The binder covers a patch of an SRPBCC family protein from Micromonosporaceae where an early loop and helix lie beside a strand and the chain's C-terminal end. The patch mixes small nonpolar side chains and exposed backbone with charged groups.

The target sequence is: MPAYAERGISAPPEVVFNTATDPDRVSAWLPEPLRADGDHRPDVDGDGMHARWRSASAPDWSAEIRVDPADAGGARVRLELTGDEAADGLADETLENLARTVADNLTAG

The starting binder, a helical miniprotein of 83 residues, is: SMLEEIADYLERRFAEDEDIRFLIRRFRERNLKEEMQAAQFVLLLLKQAKRNNPEAAEELDRLKRIVREIMERVEAEEAAAAQ

In silico complex, binder last:
Amino acid sequence: MPAYAERGISAPPEVVFNTATDPDRVSAWLPEPLRADGDHRPDVDGDGMHARWRSASAPDWSAEIRVDPADAGGARVRLELTGDEAADGLADETLENLARTVADNLTAG
Amino acid sequence: SMLEEIADYLERRFAEDEDIRFLIRRFRERNLKEEMQAAQFVLLLLKQAKRNNPEAAEELDRLKRIVREIMERVEAEEAAAAQ
């Protein structure tokens, strides 16, 4: 059954989305079953800021994000996380890790 | 502003780069009022430009350094205001 989470991030939506879909950054936030294959590229709709991940080695797992503008130039991220044992807390934790990844991406060279 | 000047420069310098044109259009559409958010967006522009145009890396790294200095200043001002 899918778990849902939503979180505000104070960076512009395009910054958040680019970070989330950057294959070099996905291992910092995406749950391990979805990154076990080593190919972390999502199916992306850049105009709608919508991305989906699936894994051949863990086919019961999937992740989908949508990024929308929020007040004051920030972003709102919604995550739908599907997995056999995905807990409600995992979806929230995943978005917390994404927010940390965005902050790290903006401070790293 | 310096951030707008950098974005204008990137638009001219990489005029045939579709990814940069798209991001520049989005930057202008957002009309970001917070300097930190504008800096973050310009940093995104610089990262994308470097990814697509690695021969320009030295010039882009110089601009990235300027943007990071702006971000550091704004972050310090925000931290001081929160006390």

All structures and shifts in binding described here are computed, and none has been checked by experiment.

From the binder's helix 2, R26 and R30 form salt bridges with target E14. Helix 3 lays Q37, Q40, F41, L43 and L44 across the surface around target P12, V15 and L106, while R68 on helix 4 reaches the target's C-terminal backbone. Every edit is in the binder, and each variant is built from and compared with the current lead, the best design so far.

What does R30→W/K47→Y do to the starting design? It ranks worse. Tryptophan gives up the salt bridge to target E14 to lie against target P13, M49 and P69. Tyrosine removes a positive charge near target R25 and hydrogen-bonds to target D22. Binder Q37 also loses backbone hydrogen bonds, so the new contacts may not repay the lost polar ones.

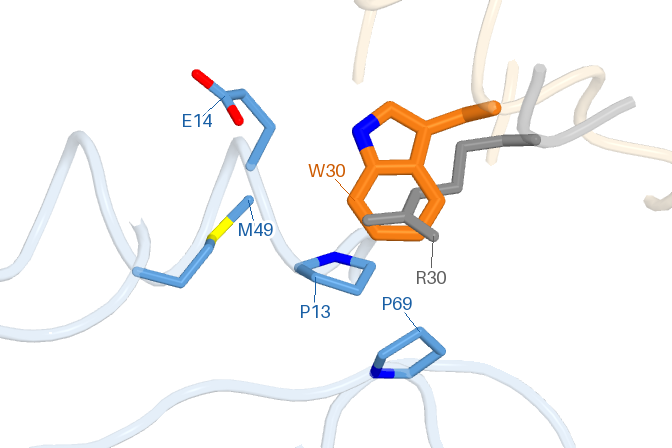
R30→W near target P13, E14, M49 and P69, with the old side chain gray, the new one orange and target residues blue. Only one of the repeated predictions is pictured each time, with dashes for its possible hydrogen bonds; a bond that most other predictions lack is treated as absent in the text.

How does L32→Y/L43→M fare? The pair is predicted to be deleterious. Both new side chains keep the old partners, target P12 and G73 for position 32 and target L106 for position 43. The cost may lie elsewhere, since binder Q37 lets go of target S10 and P12.

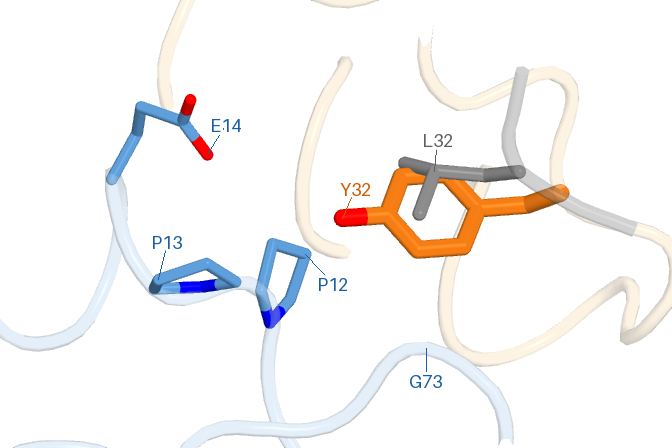
L32→Y beside target P12, P13, E14 and G73.

What about F22→K/L32→F? This variant ranks worse, and it cannot be placed reliably on the target. Binder F22 only grazes target D47 in the current lead, so a charge there might disturb the binder's own packing, but there are no new contacts to judge from.

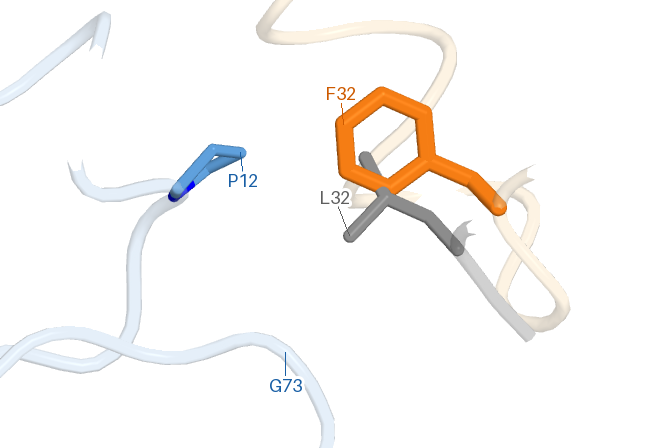
L32→F with target P12 and G73.

What happens with Q37→Y alone? It is predicted to stabilize the complex, and the variant becomes the current lead. Glutamine hydrogen-bonds to the backbone of target S10, A72 and G73, whereas tyrosine spreads over target S10, A11, P12, A72, G73 and G74. Such small residues leave room for a broad ring, whose packing apparently outweighs both those bonds and some contacts lost by binder R68 and M71.

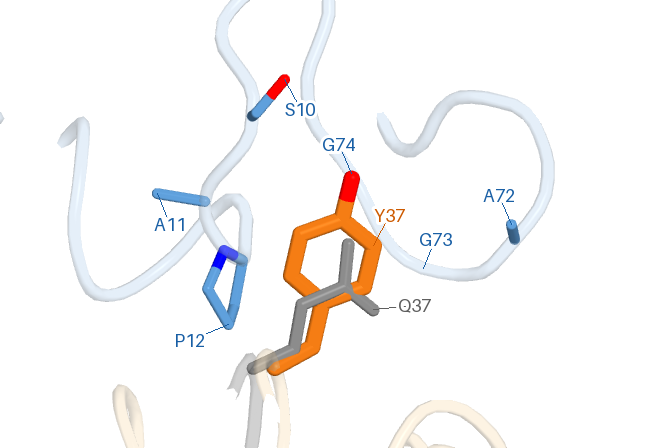
Q37→Y among target S10, A11, P12, A72, G73 and G74.

Where does R26→E/Y37→Q rank? Far worse, with no dependable model of the complex. The variant withdraws the ring and replaces a salt-bridge partner of target E14 with a like charge. Either could hurt, and their shares cannot be separated here.

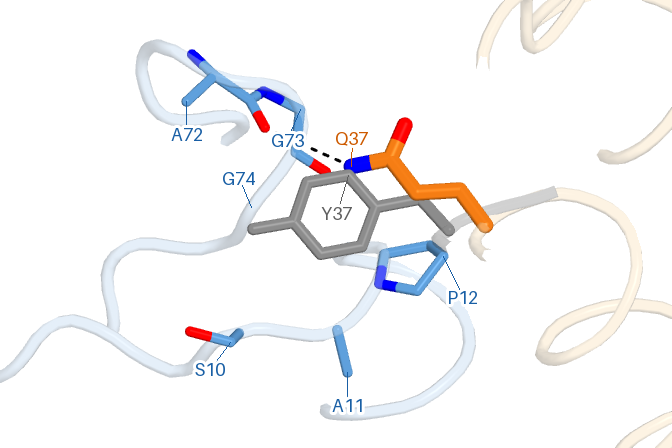
Y37→Q with target S10 to P12 and A72 to G74.

What is the effect of Y37→F/Q40→L? It is predicted to be strongly deleterious, and the binding arrangement becomes uncertain. Position 37 loses its hydroxyl, and position 40, which lies against target A11, P12 and L106 in the current lead, loses its amide. One or both polar groups may matter even on this largely nonpolar surface.

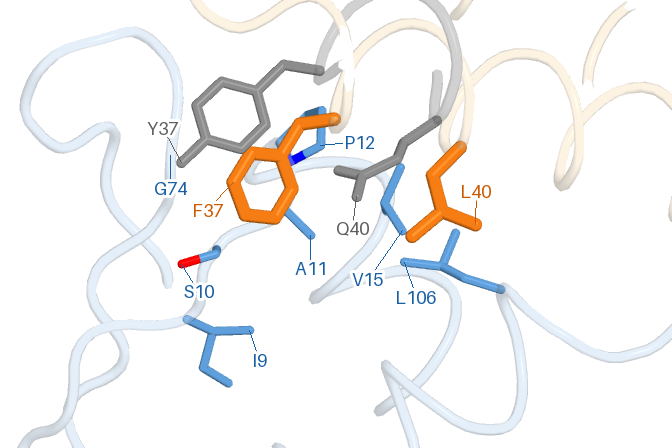
Y37→F/Q40→L laid onto the earlier design's pose, near target I9 to P12, V15, G74 and L106.

How does L43→F/K64→L compare? It ranks better, and both edits are carried forward. Phenylalanine rests against target L106, which the old leucine now only brushes. Position 64 gives up a hydrogen bond to the backbone of target G109, while binder K47 gains one to that of target N105. Fuller nonpolar cover of target L106 is a plausible reason, though neither edit is tested alone.

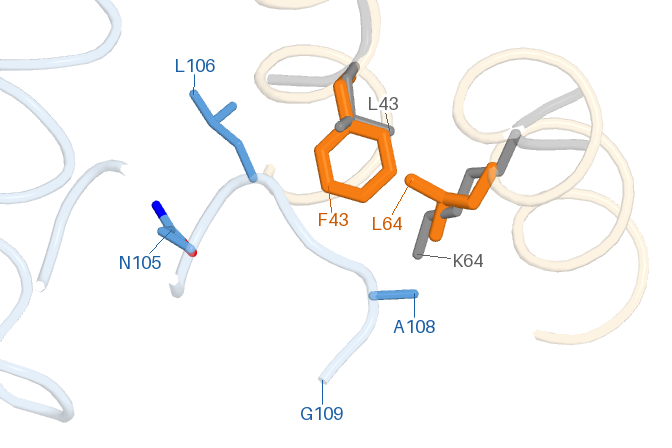
L43→F/K64→L beside target N105, L106, A108 and G109.

What follows from R30→K/L32→S? The edits are predicted to destabilize the complex. Lysine still touches target E14 but loses the salt bridge and the contact with target P13, so it does not reproduce arginine's interactions despite its charge. The small, polar serine also abandons leucine's packing against target P12 and G73.

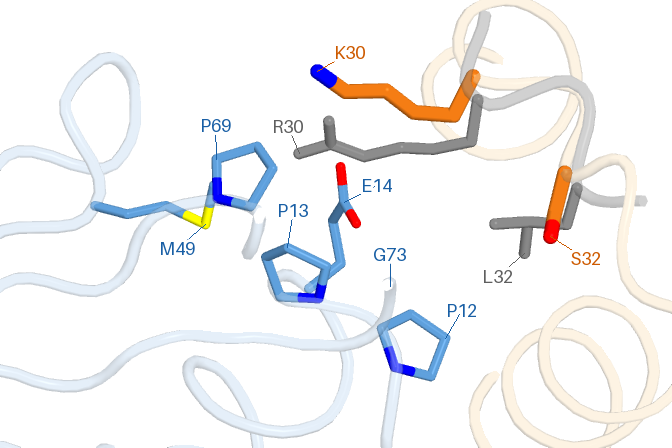
R30→K/L32→S with target P12, P13, E14, M49, P69 and G73.

And F41→L by itself? It ranks far worse. Phenylalanine covers target P12 and E14, but leucine reaches only E14, and binder L32 slips off target G73. Aromatic rings pack well against proline, which suggests that this position needs the ring's shape as well as its hydrophobicity.

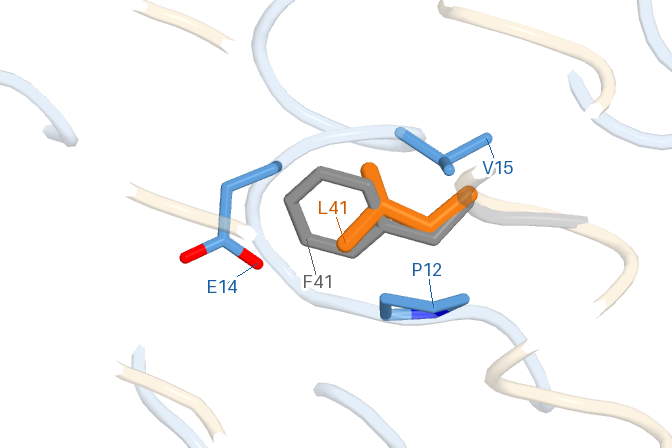
F41→L near target P12, E14 and V15.

What does R26→N/Q40→Y bring? A large destabilization is predicted, and no trustworthy placement emerges. Asparagine cannot keep arginine's salt bridge to target E14, and tyrosine may be too bulky between target A11, P12 and L106. Both explanations rest on the old contacts alone.

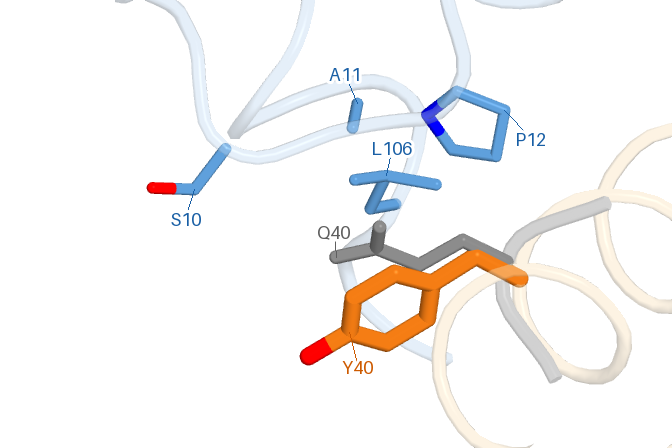
Q40→Y with target S10, A11, P12 and L106.

How does the complex respond to L32→F/N52→R? The pair is predicted to be neutral and is not kept. Phenylalanine meets target P12 and G73 just as leucine does, and neither residue at 52 has a lasting target contact. This tolerance points toward F22→K as the trouble in the earlier pairing, although the surrounding design has since changed.

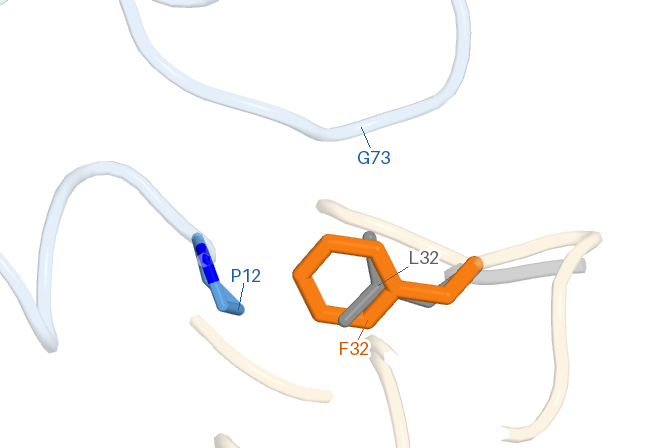
L32→F next to target P12 and G73.

What comes of R26→P/L32→F? It is predicted to be highly deleterious. Proline touches target E14 without a salt bridge, F32 now only skims target P12, and binder L44 loses target E14. Since L32→F is tolerated in the previous variant, the likelier cause is proline, which removes a charge and can distort a helix.

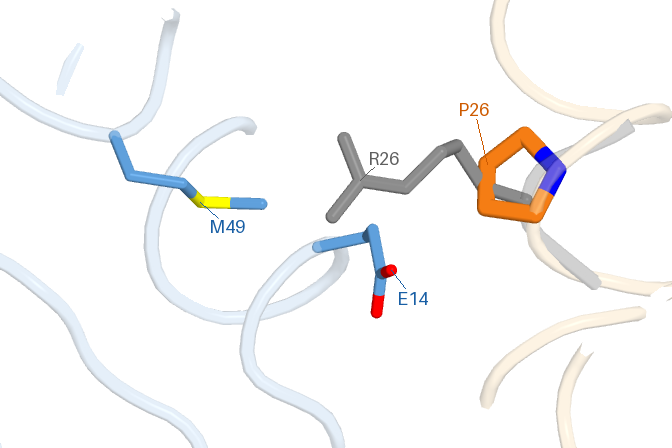
R26→P near target E14 and M49.

How does R30→W/K47→Y do on the current lead? It ranks far worse. Tryptophan contacts target P13 and P69 but forfeits the salt bridge to target E14. Tyrosine bonds to target D22 at the expense of lysine's hydrogen bonds to target N105. The starting design lacks those bonds, which may explain the heavier penalty this time.

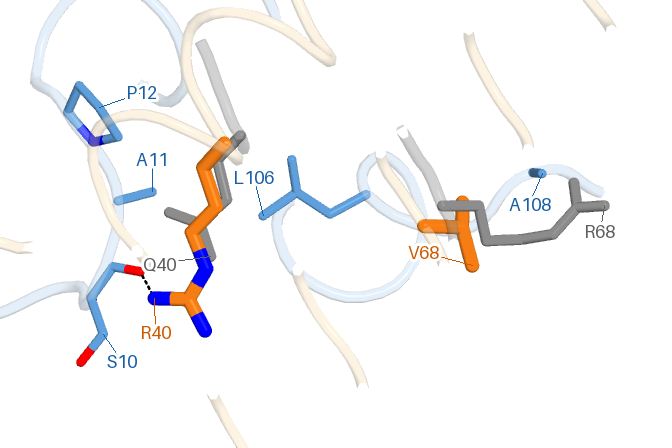
R30→W beside target P13, E14, M49 and P69.

What does Y37→Q do on its own? The reversal is predicted to destabilize the complex greatly. Glutamine keeps target P12 and G73 and bonds to the backbone of target A72, but leaves target S10, A11 and G74 uncovered. Binder L32 and L44 lose contacts too. Tested in both directions, this position favors tyrosine, probably for its broad packing.

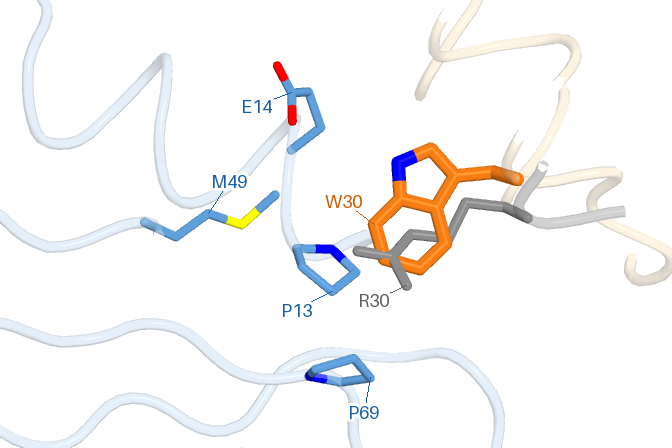
R30→W once more, with target P13, E14, M49 and P69.



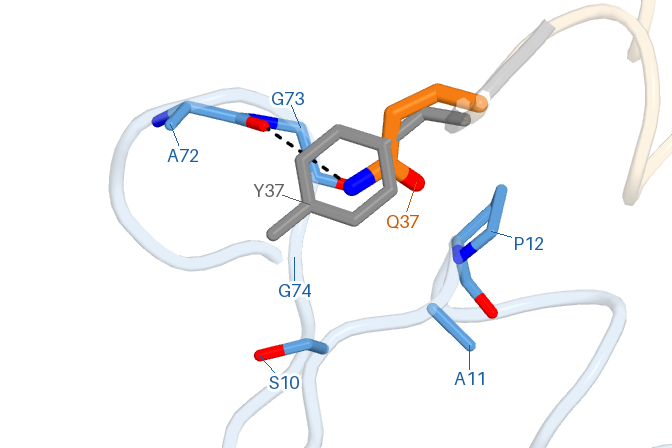
Y37→Q among target S10, A11, P12, A72, G73 and G74.

Where does N31→E/D61→N land? It is predicted to be beneficial and becomes the current lead. Neither position holds a steady target contact before or after, so direct contacts do not explain the gain. Binder F43, L64 and R68 newly settle against target A108, G109 and T107, respectively, which may reflect an indirect shift in fit.

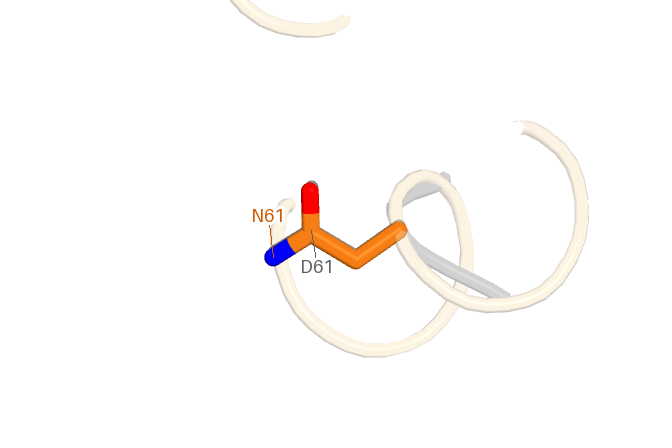
D61→N, with no target residue close enough to be drawn.

What about R68→Q? It ranks about the same, and arginine stays. Glutamine only brushes target T107, where arginine packs, and binder K47 and L64 lose contacts with target A108 and G109. These contacts at the edge of the interface appear to count for little.

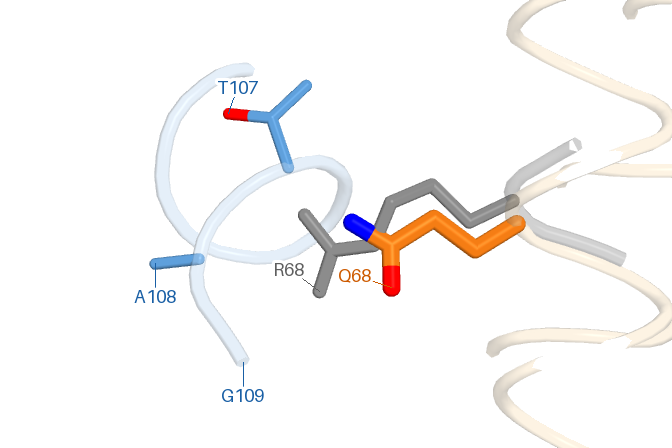
R68→Q near target T107, A108 and G109.

What is the result of F43→A/R51→K? The prediction is strongly deleterious. Alanine is too short to cover target L106 and A108, and lysine does not maintain arginine's salt bridges to target D22 and D24. Packing and charge pairing disappear together, so neither loss can take all the blame.

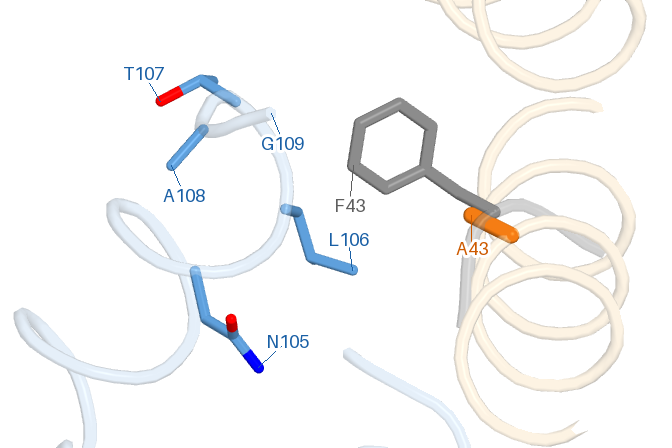
F43→A beside target N105 to G109.

How does F41→R fare? It ranks far worse. Arginine keeps contact with target P12 but does not pair with the nearby target E14, and binder R26 loses its own salt bridge there. Leucine and arginine each retain only part of phenylalanine's footprint, which suggests that spanning both target residues matters.

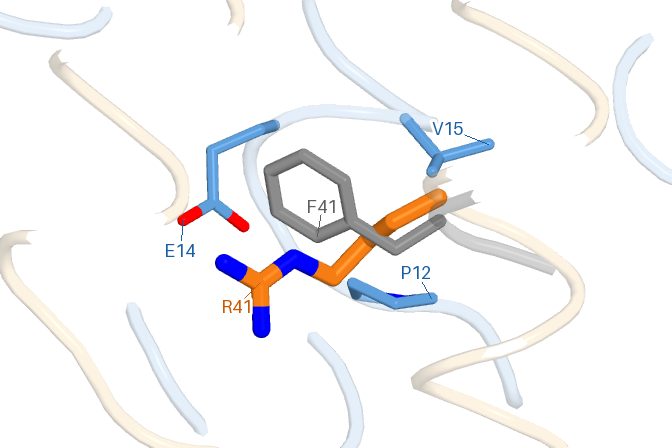
F41→R with target P12, E14 and V15.

The best design overall carries N31→E/Q37→Y/L43→F/D61→N/K64→L. It ranks far better than the start, and its interface is predicted with confidence.

Its sequence is: SMLEEIADYLERRFAEDEDIRFLIRRFRERELKEEMYAAQFVFLLLKQAKRNNPEAAEELNRLLRIVREIMERVEAEEAAAAQ

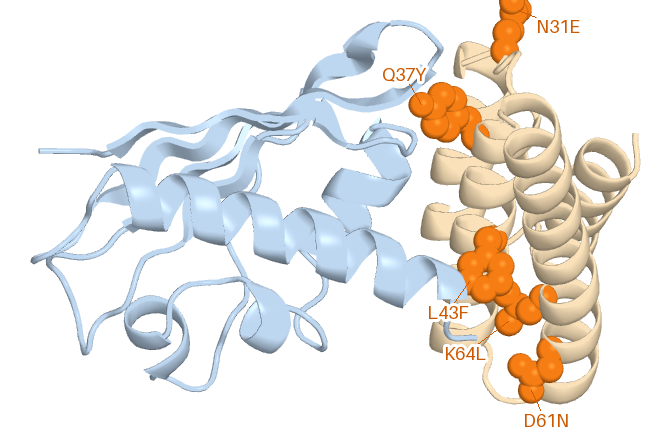
The whole final complex, with the target pale blue, the binder pale orange and the side chains that differ from the start as orange spheres.

For this target, the predictions favor an aromatic face on binder helix 3: tyrosine at 37 over target S10 to P12 and A72 to G74, phenylalanine at 41 across target P12 and E14, and phenylalanine at 43 against target L106 and A108. Single edits support the choices at 37 and 41, while the case for 43 rests on paired edits.

Around that face, again on paired evidence, they favor binder arginines at 26 and 30 for target E14 and at 51 for target D22 and D24, with binder Q40 and K47 hydrogen-bonding to target S10 and N105. Binder E31 and N61 help as a pair without steady target contact. There is some latitude at binder position 32, for leucine or phenylalanine, and at 68, for arginine or glutamine.

The predictions argue against trading the rings for smaller or charged side chains, giving up salt bridges for added bulk, swapping the bridging arginines for lysine, putting proline at binder position 26, or replacing binder Q40 with leucine, tyrosine or arginine.